# Side-chain swaps in a nanobody against yeast YDL144C

The target is YDL144C, an uncharacterized Saccharomyces cerevisiae protein: MSRILVIGAGGVGVITALSLWLKKESDVSLVVRSDYDRVLKHGYTIESCDYGRLEGWRPHHIYSSVEDAASAADNQGYNYIVVTTKNIIDGPVNSRVSNIIRPVLEKNKELHGPQLTTHILLVQNGIDIEKEIWAEFPREQYRYTVLSGIQLIGSTKIGSGHISQVGQDHLSCGAFDPQDAAAIQAANDFVRMYSNEGQNFVEFDPRVRYSRWKKLLYNAAINTSTALVGLDVPRCLEFGVNKKSTEIEVFHPAMREIIAIAASEGIIIEEEFITMFTEITRKKVFKPSMCVDCEKGQLMELEVILGNPIRIAKRNGVATPTLSILYNLLVLVQAKLKERKGLLKFDEKTATLVDE

The starting binder is a nanobody (VHH): QLQLVESGGGLVQAGGSLRLSCTASGSTYAMGWFRQGPGKEREFVAVISGSGGKTYYVDSVKGRFTISRDNAKNTLYLQMNSLKSEDTAVYYCAARGYEGWSFDYWGKGTRVTVSS

Residues are numbered sequentially along each chain, without an antibody scheme. The site centers on the target's helix at Ile259 to Glu265 and the loop that follows. Binder Tyr56, Phe44, Val47 and Phe103 lie against this stretch, and binder Lys54 pairs with target Glu270. Binder Phe34, Glu43 and Phe44 meet target residues 316 to 318, while Tyr98 and Trp101, in the binder's CDR3 loop, reach a patch formed by target Trp134, Asp177, Gln179 and Arg209.

All structures and binding effects here are computed, and none has been measured. Each variant is compared with its parent, the best design so far.

## Glutamate at 29, alanine at 100

Glutamate in place of Tyr29, with alanine in place of Gly100, is predicted to weaken binding slightly, so the parent stays. Tyr29 only grazes target Gln179, and neither new residue makes a lasting contact. Binder Tyr98 also loses its packing against Gln179, which may explain the cost.

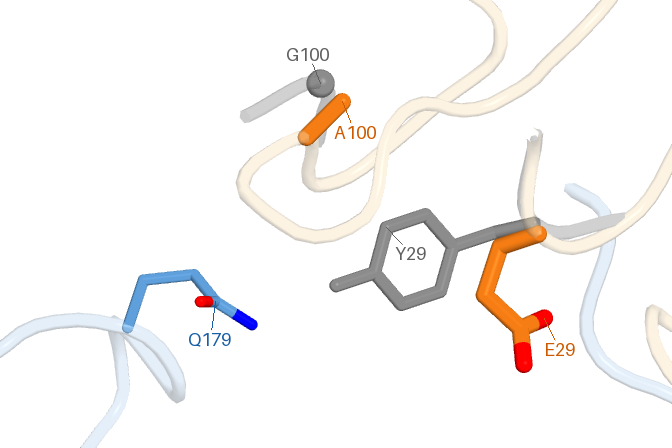
Ala100 and Glu29 are shown with target Gln179, with old side chains in gray, new ones in orange and the target's residues in blue. Each close-up shows one of several predicted models, with close polar atoms joined by dashes; the text goes by what most predictions agree on, which may be fewer bonds.

## Glutamate at 29, arginine at 95

With glutamate in place of Tyr29 and arginine in place of Ala95, the modelled interface deteriorates sharply, and the variant is dropped. No reliable binding arrangement emerges, so contacts cannot explain the loss. Ala95 has no steady target contact, but a long, charged replacement might disturb the base of CDR3.

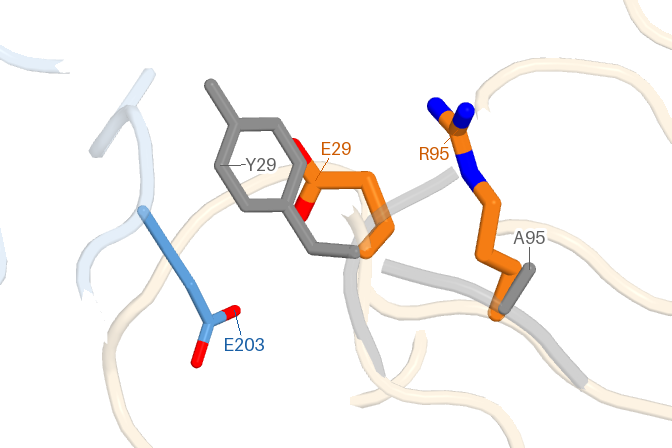
Glu29 and Arg95 appear with target Glu203, with the old binder superimposed on the new pose.

## Histidine at 54, arginine at 56

Histidine in place of Lys54, with arginine in place of Tyr56, is expected to hurt greatly, and neither is kept. In the parent, Lys54 rests on target Ile268 and forms a salt bridge with Glu270, while Tyr56 covers target Ile259, Ala260 and Ala263. The variant cannot be placed with confidence. A charge probably suits that nonpolar patch poorly, though either swap could be responsible.

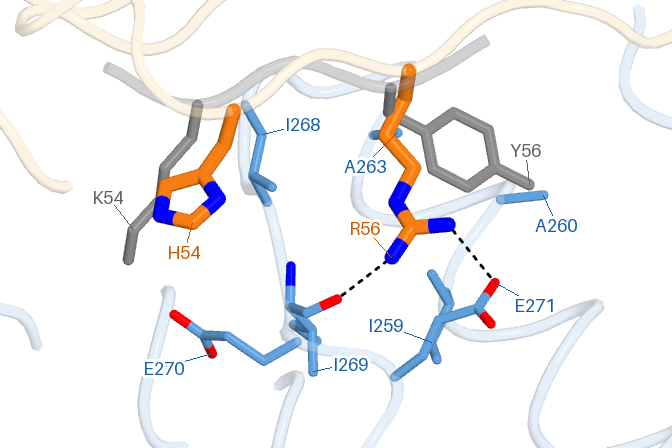
Arg56 and His54 are shown with target Ile259, Ala260, Ala263 and Ile268 through Glu271.

## Leucine at 47, serine at 56

Leucine in place of Val47 and serine in place of Tyr56 are predicted to destabilize the complex severely and are discarded. Val47 sits against target Ala263 and Ile268, beside the patch under Tyr56. Again the new pose is uncertain. Serine is probably too small to cover the helix, and leucine may fit differently from valine.

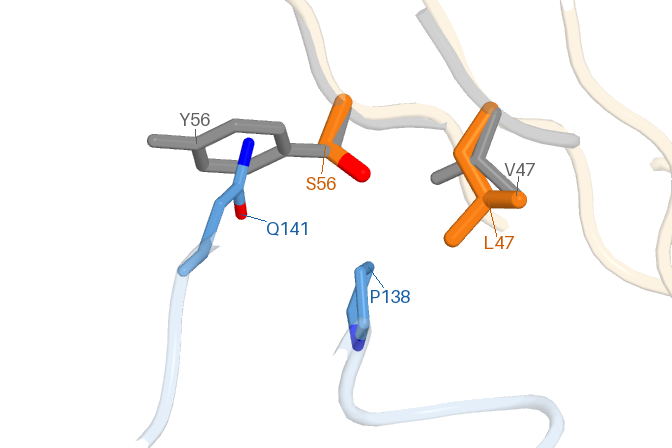
Ser56 and Leu47 appear with target Pro138 and Gln141, with the old binder overlaid on the new pose.

## Glutamate at 29, proline at 99

Glutamate in place of Tyr29, with proline in place of Glu99, is expected to help slightly, and this variant becomes the parent. Glu99 has no steady partner, whereas proline leans on target Gln179. Glu29 gives up tyrosine's faint contact there. The new packing is a plausible source of the gain, but the swaps are not tested separately.

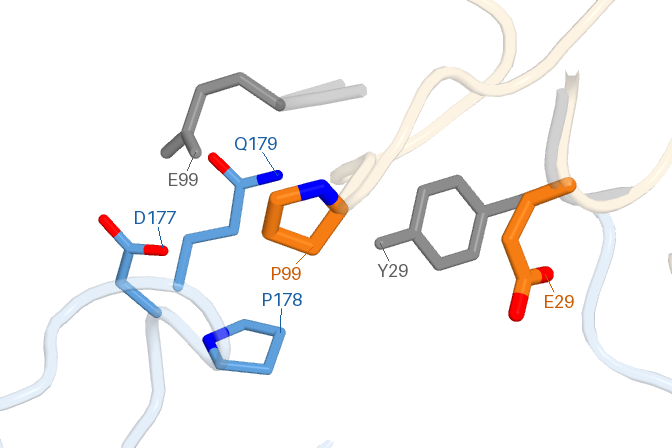
Pro99 and Glu29 are shown with target Asp177, Pro178 and Gln179.

## Serine at 30, aspartate at 97, glutamate at 99

Serine in place of Ala30, aspartate in place of Gly97 and glutamate in place of Pro99 leave predicted binding about level, so the parent stands. Serine keeps alanine's contact with target Gly266 and adds a hydrogen bond to its backbone. Position 97 stays out of contact, and Glu99 trades packing on target Gln179 for a brush with Pro178. Gain and loss may cancel.

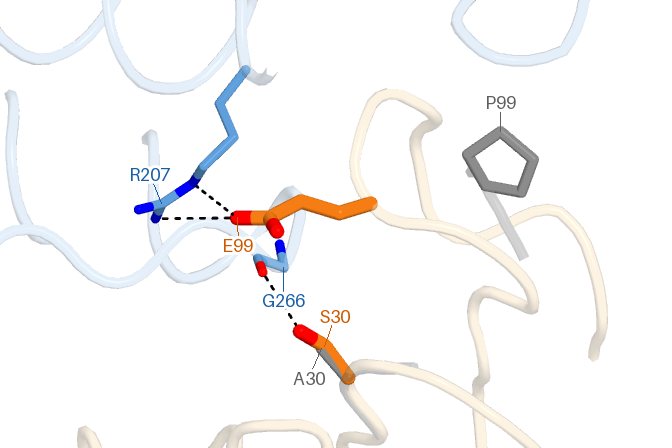
Glu99 and Ser30 appear with target Arg207 and Gly266, with the old binder superimposed on the new pose.

## Phenylalanine at 27, serine at 30, glutamate at 99

Phenylalanine in place of Ser27, serine in place of Ala30 and glutamate in place of Pro99 are predicted to impair binding and are not kept. Ser30 again bonds to target Gly266, while Glu99 merely skims target Pro178 and Gln179. Neither residue at 27 engages the target, and the contacts do not show why this combination fares worse than the previous one.

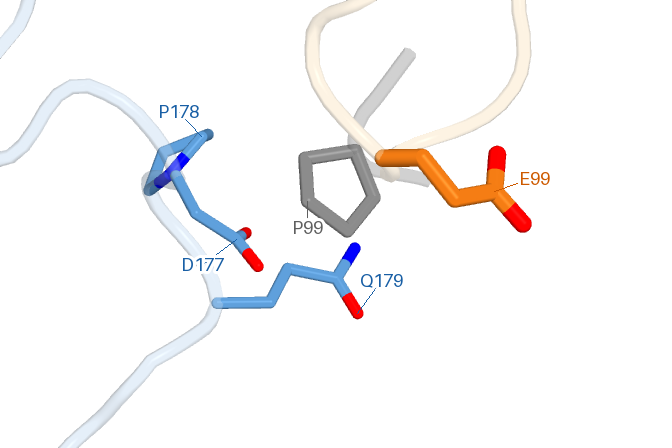
The swap to Glu99 is shown with target Asp177, Pro178 and Gln179.

## Serine at 30, aspartate at 50, arginine at 99, tyrosine at 101

With serine in place of Ala30, aspartate in place of Gly50, arginine in place of Pro99 and tyrosine in place of Trp101, the modelled interface improves. All four pass into the new parent.

Arg99 retains the packing on target Gln179 and adds a salt bridge to Asp177. Tyr101 gives up tryptophan's contacts with target Trp134, Phe176 and Asp177, lying instead against Glu130 and Lys131 and hydrogen-bonding to Glu130. It preserves the packing and backbone hydrogen bond with target Arg209. Ser30 bonds to target Gly266, and position 50 remains unengaged. Pairing donors with the target's acidic side chains probably helps, although no single swap can be credited.

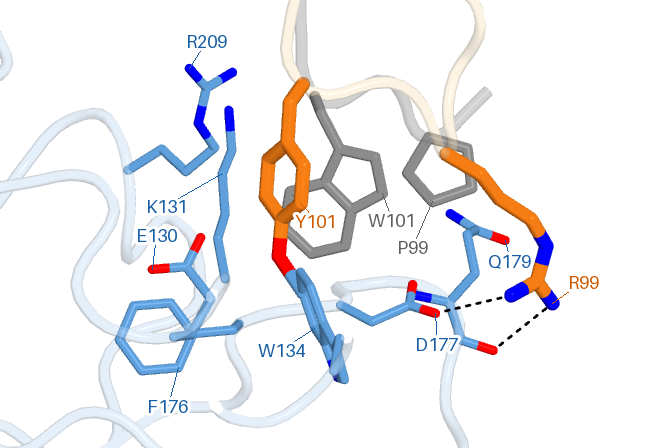
Tyr101 and Arg99 appear with target Glu130, Lys131, Trp134, Phe176, Asp177, Gln179 and Arg209.

## Serine at 99, arginine at 101, tryptophan at 103

Serine in place of Arg99, arginine in place of Tyr101 and tryptophan in place of Phe103 are expected to hurt slightly, leaving the parent unchanged. Ser99 only grazes the target, and the salt bridge to target Asp177 passes to Arg101. That arginine leaves target Glu130 for Trp134 and approaches target Arg139, a possible source of repulsion. Trp103 keeps phenylalanine's packing and bonds to the backbone of target Ser264. Binder Arg96 and Tyr98 gain hydrogen bonds too, so extra bonds alone do not ensure a better prediction.

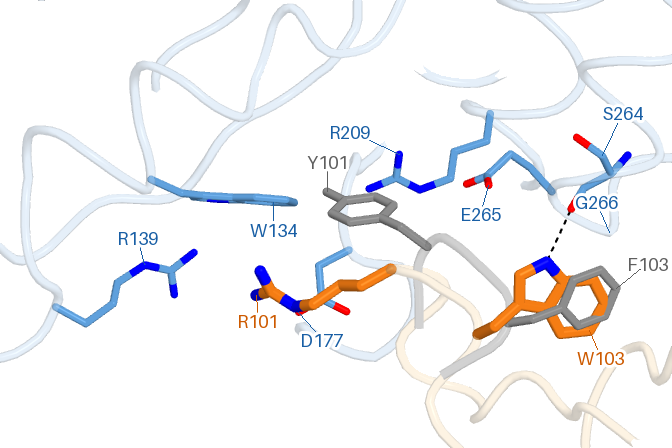
Arg101 and Trp103 are shown with target Trp134, Arg139, Asp177, Arg209 and Ser264 through Gly266.

## Aspartate at 29, tryptophan at 98, serine at 99, arginine at 101

Aspartate in place of Glu29, tryptophan in place of Tyr98, serine in place of Arg99 and arginine in place of Tyr101 are predicted to strengthen binding slightly. This variant becomes the parent.

Trp98 rests on target Gln179, which tyrosine only brushes in the outgoing parent. Ser99 replaces the salt bridge to target Asp177 with a hydrogen bond. Arg101 now forms a salt bridge with target Glu130 and lies against Trp134 and Arg209, despite the latter's like charge. Binder Arg96 gains a bond to the backbone of target Glu265, and position 29 stays free. Ser99 and Arg101 also occur in the previous variant, so their value seems to depend on their neighbors.

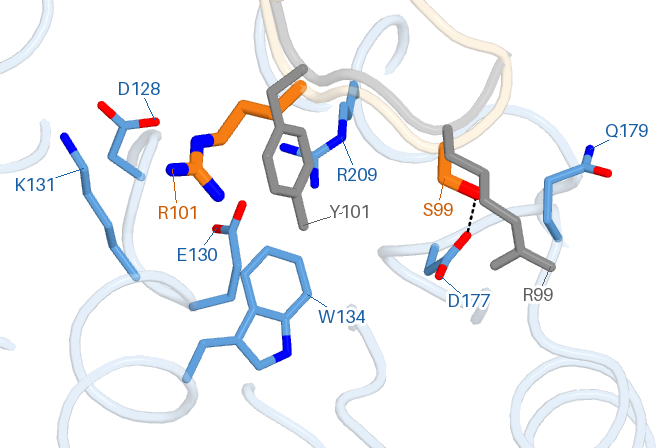
Arg101 and Ser99 appear with target residues including Glu130, Trp134, Asp177, Gln179 and Arg209.

## Tyrosine at 54

Tyrosine in place of Lys54 makes little difference to predicted binding and is not adopted. Contact with target Ile268 survives, while both the salt bridge to Glu270 and the nearness of a like charge to target Arg207 disappear. Those changes may offset each other, or the packing may matter most.

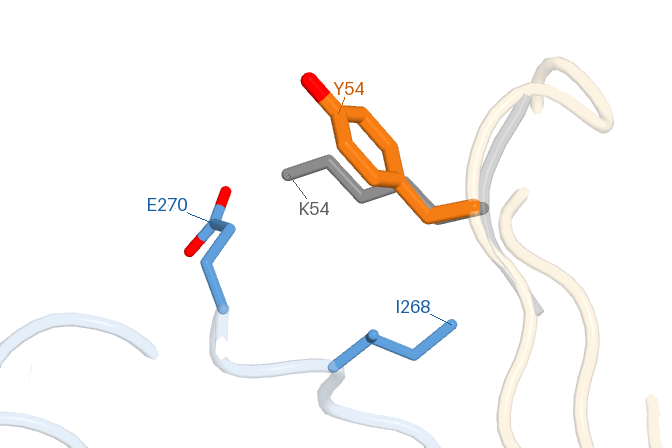
The swap to Tyr54 is shown with target Ile268 and Glu270.

## Glutamate at 29, arginine at 54

With glutamate in place of Asp29 and arginine in place of Lys54, the modelled interface holds steady, and the parent stays. Arg54 keeps the salt bridge to target Glu270 and adds a bond to the backbone of Ile268. Glu29 just reaches target Gly266. Binder Arg96 loses its bond to target Glu265, perhaps cancelling any gain.

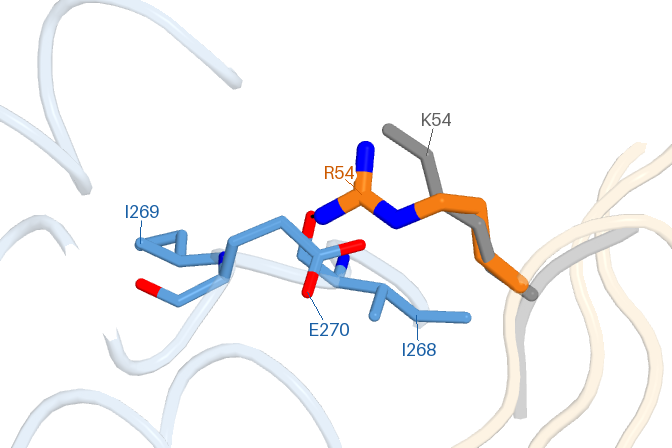
The swap to Arg54 appears with target Ile268, Ile269 and Glu270.

## Glutamate at 29, aspartate at 49, serine at 50

Glutamate in place of Asp29, aspartate in place of Ser49 and serine in place of Asp50 are expected to be neutral and are not retained. All three are peripheral: Glu29 grazes target Gly266, position 49 skims target Ile268 as before, and position 50 has no steady partner. Binder Arg96 loses its bond to target Glu265, and binder Ser99 its packing on Gln179, while binder Arg101 no longer sits close to the charge of target Arg209.

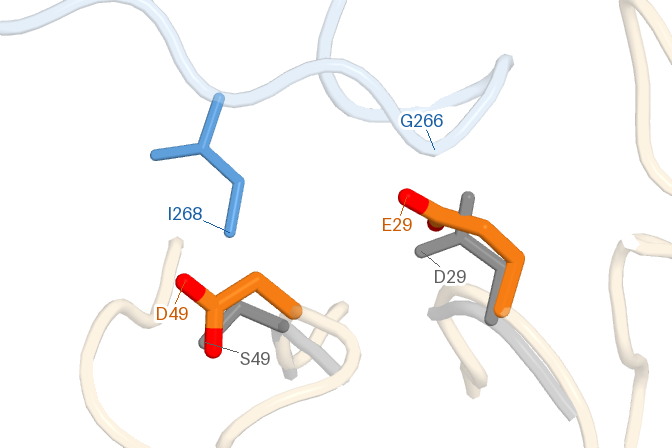
Asp49 and Glu29 are shown with target Gly266 and Ile268.

## Glutamine at 101, histidine at 103

Glutamine in place of Arg101 and histidine in place of Phe103 leave the complex's predicted stability about the same, so the parent remains. Gln101 swaps the salt bridge to target Glu130 for a hydrogen bond and gains a backbone hydrogen bond with target Arg209. His103 bonds to the backbone of target Ser264 but packs against Glu265 alone. Elsewhere, binder Phe44 and Ser102 gain hydrogen bonds as Ser30 and Arg96 lose theirs, apparently an even exchange.

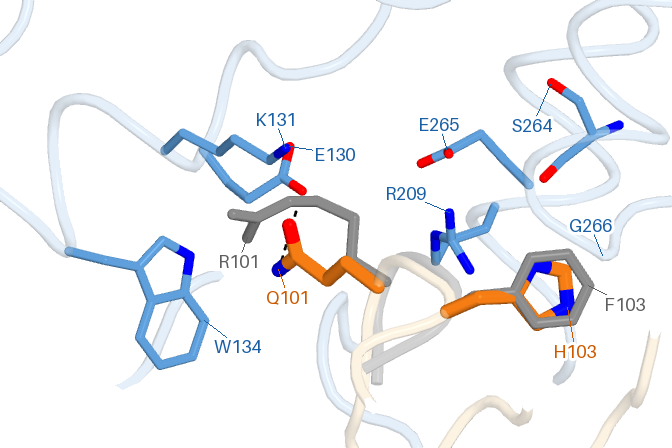
Gln101 and His103 appear with target Glu130, Lys131, Trp134, Arg209 and Ser264 through Gly266.

## Glutamate at 29, aspartate at 49, proline at 50

Glutamate in place of Asp29, aspartate in place of Ser49 and proline in place of Asp50 are expected neither to help nor to hurt, and are set aside. Glu29 and Asp49 make only glancing contact with target Gly266 and Ile268, respectively. Pro50, like aspartate, has no steady contact, which may explain the tolerance.

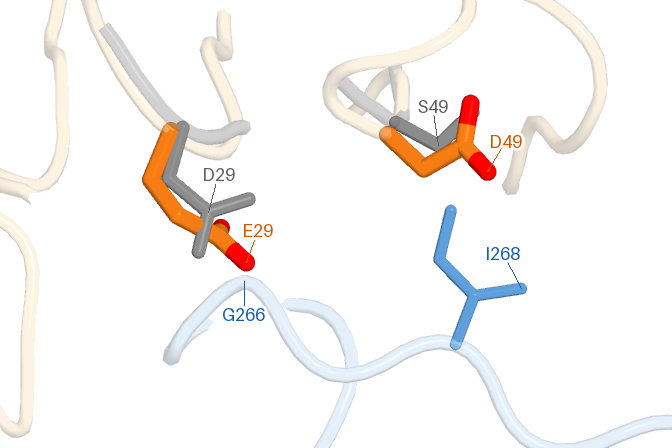
The swaps to Asp49 and Glu29 appear with target Gly266 and Ile268.

## The resulting design and what the target favors

The best design carries Asp29, Ser30, Asp50, Trp98, Ser99 and Arg101, and is predicted to bind far better than the starting nanobody: QLQLVESGGGLVQAGGSLRLSCTASGSTDSMGWFRQGPGKEREFVAVISDSGGKTYYVDSVKGRFTISRDNAKNTLYLQMNSLKSEDTAVYYCAARGWSGRSFDYWGKGTRVTVSS

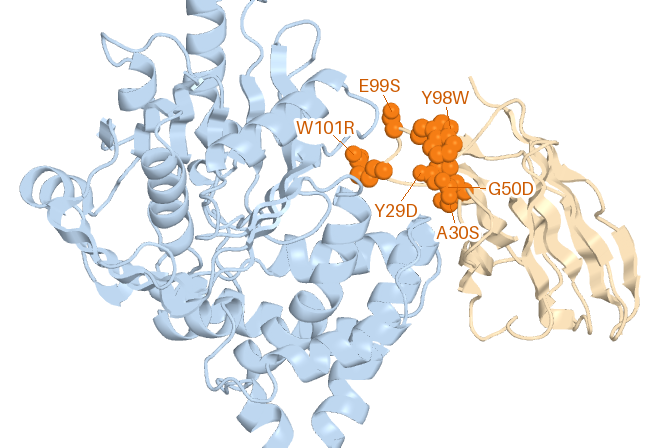
The final complex shows the target in pale blue and the binder in pale orange, with side chains that differ from the start as orange spheres.

The predictions favor keeping a nonpolar face of binder Phe44, Val47 and Tyr56 around target Ala263, flanked by Phe34 on target Asn316 and a ring at 103 against target Glu265. Binder position 54 accepts lysine, arginine or tyrosine, all of which reach target Ile268, so its salt bridge appears optional. Serine at 30 can bond to the target backbone, though its separate benefit is untested.

In CDR3, the favored combinations pack position 98 or 99 against target Gln179, offer target Asp177 a hydrogen-bond donor or positive charge from 99, and do the same for target Glu130 from 101. Binder positions 29, 49 and 50 contribute little direct contact. The predictions argue most strongly against combinations that put a small polar or charged residue at 56, or arginine at 95, and more mildly against the one containing phenylalanine at 27.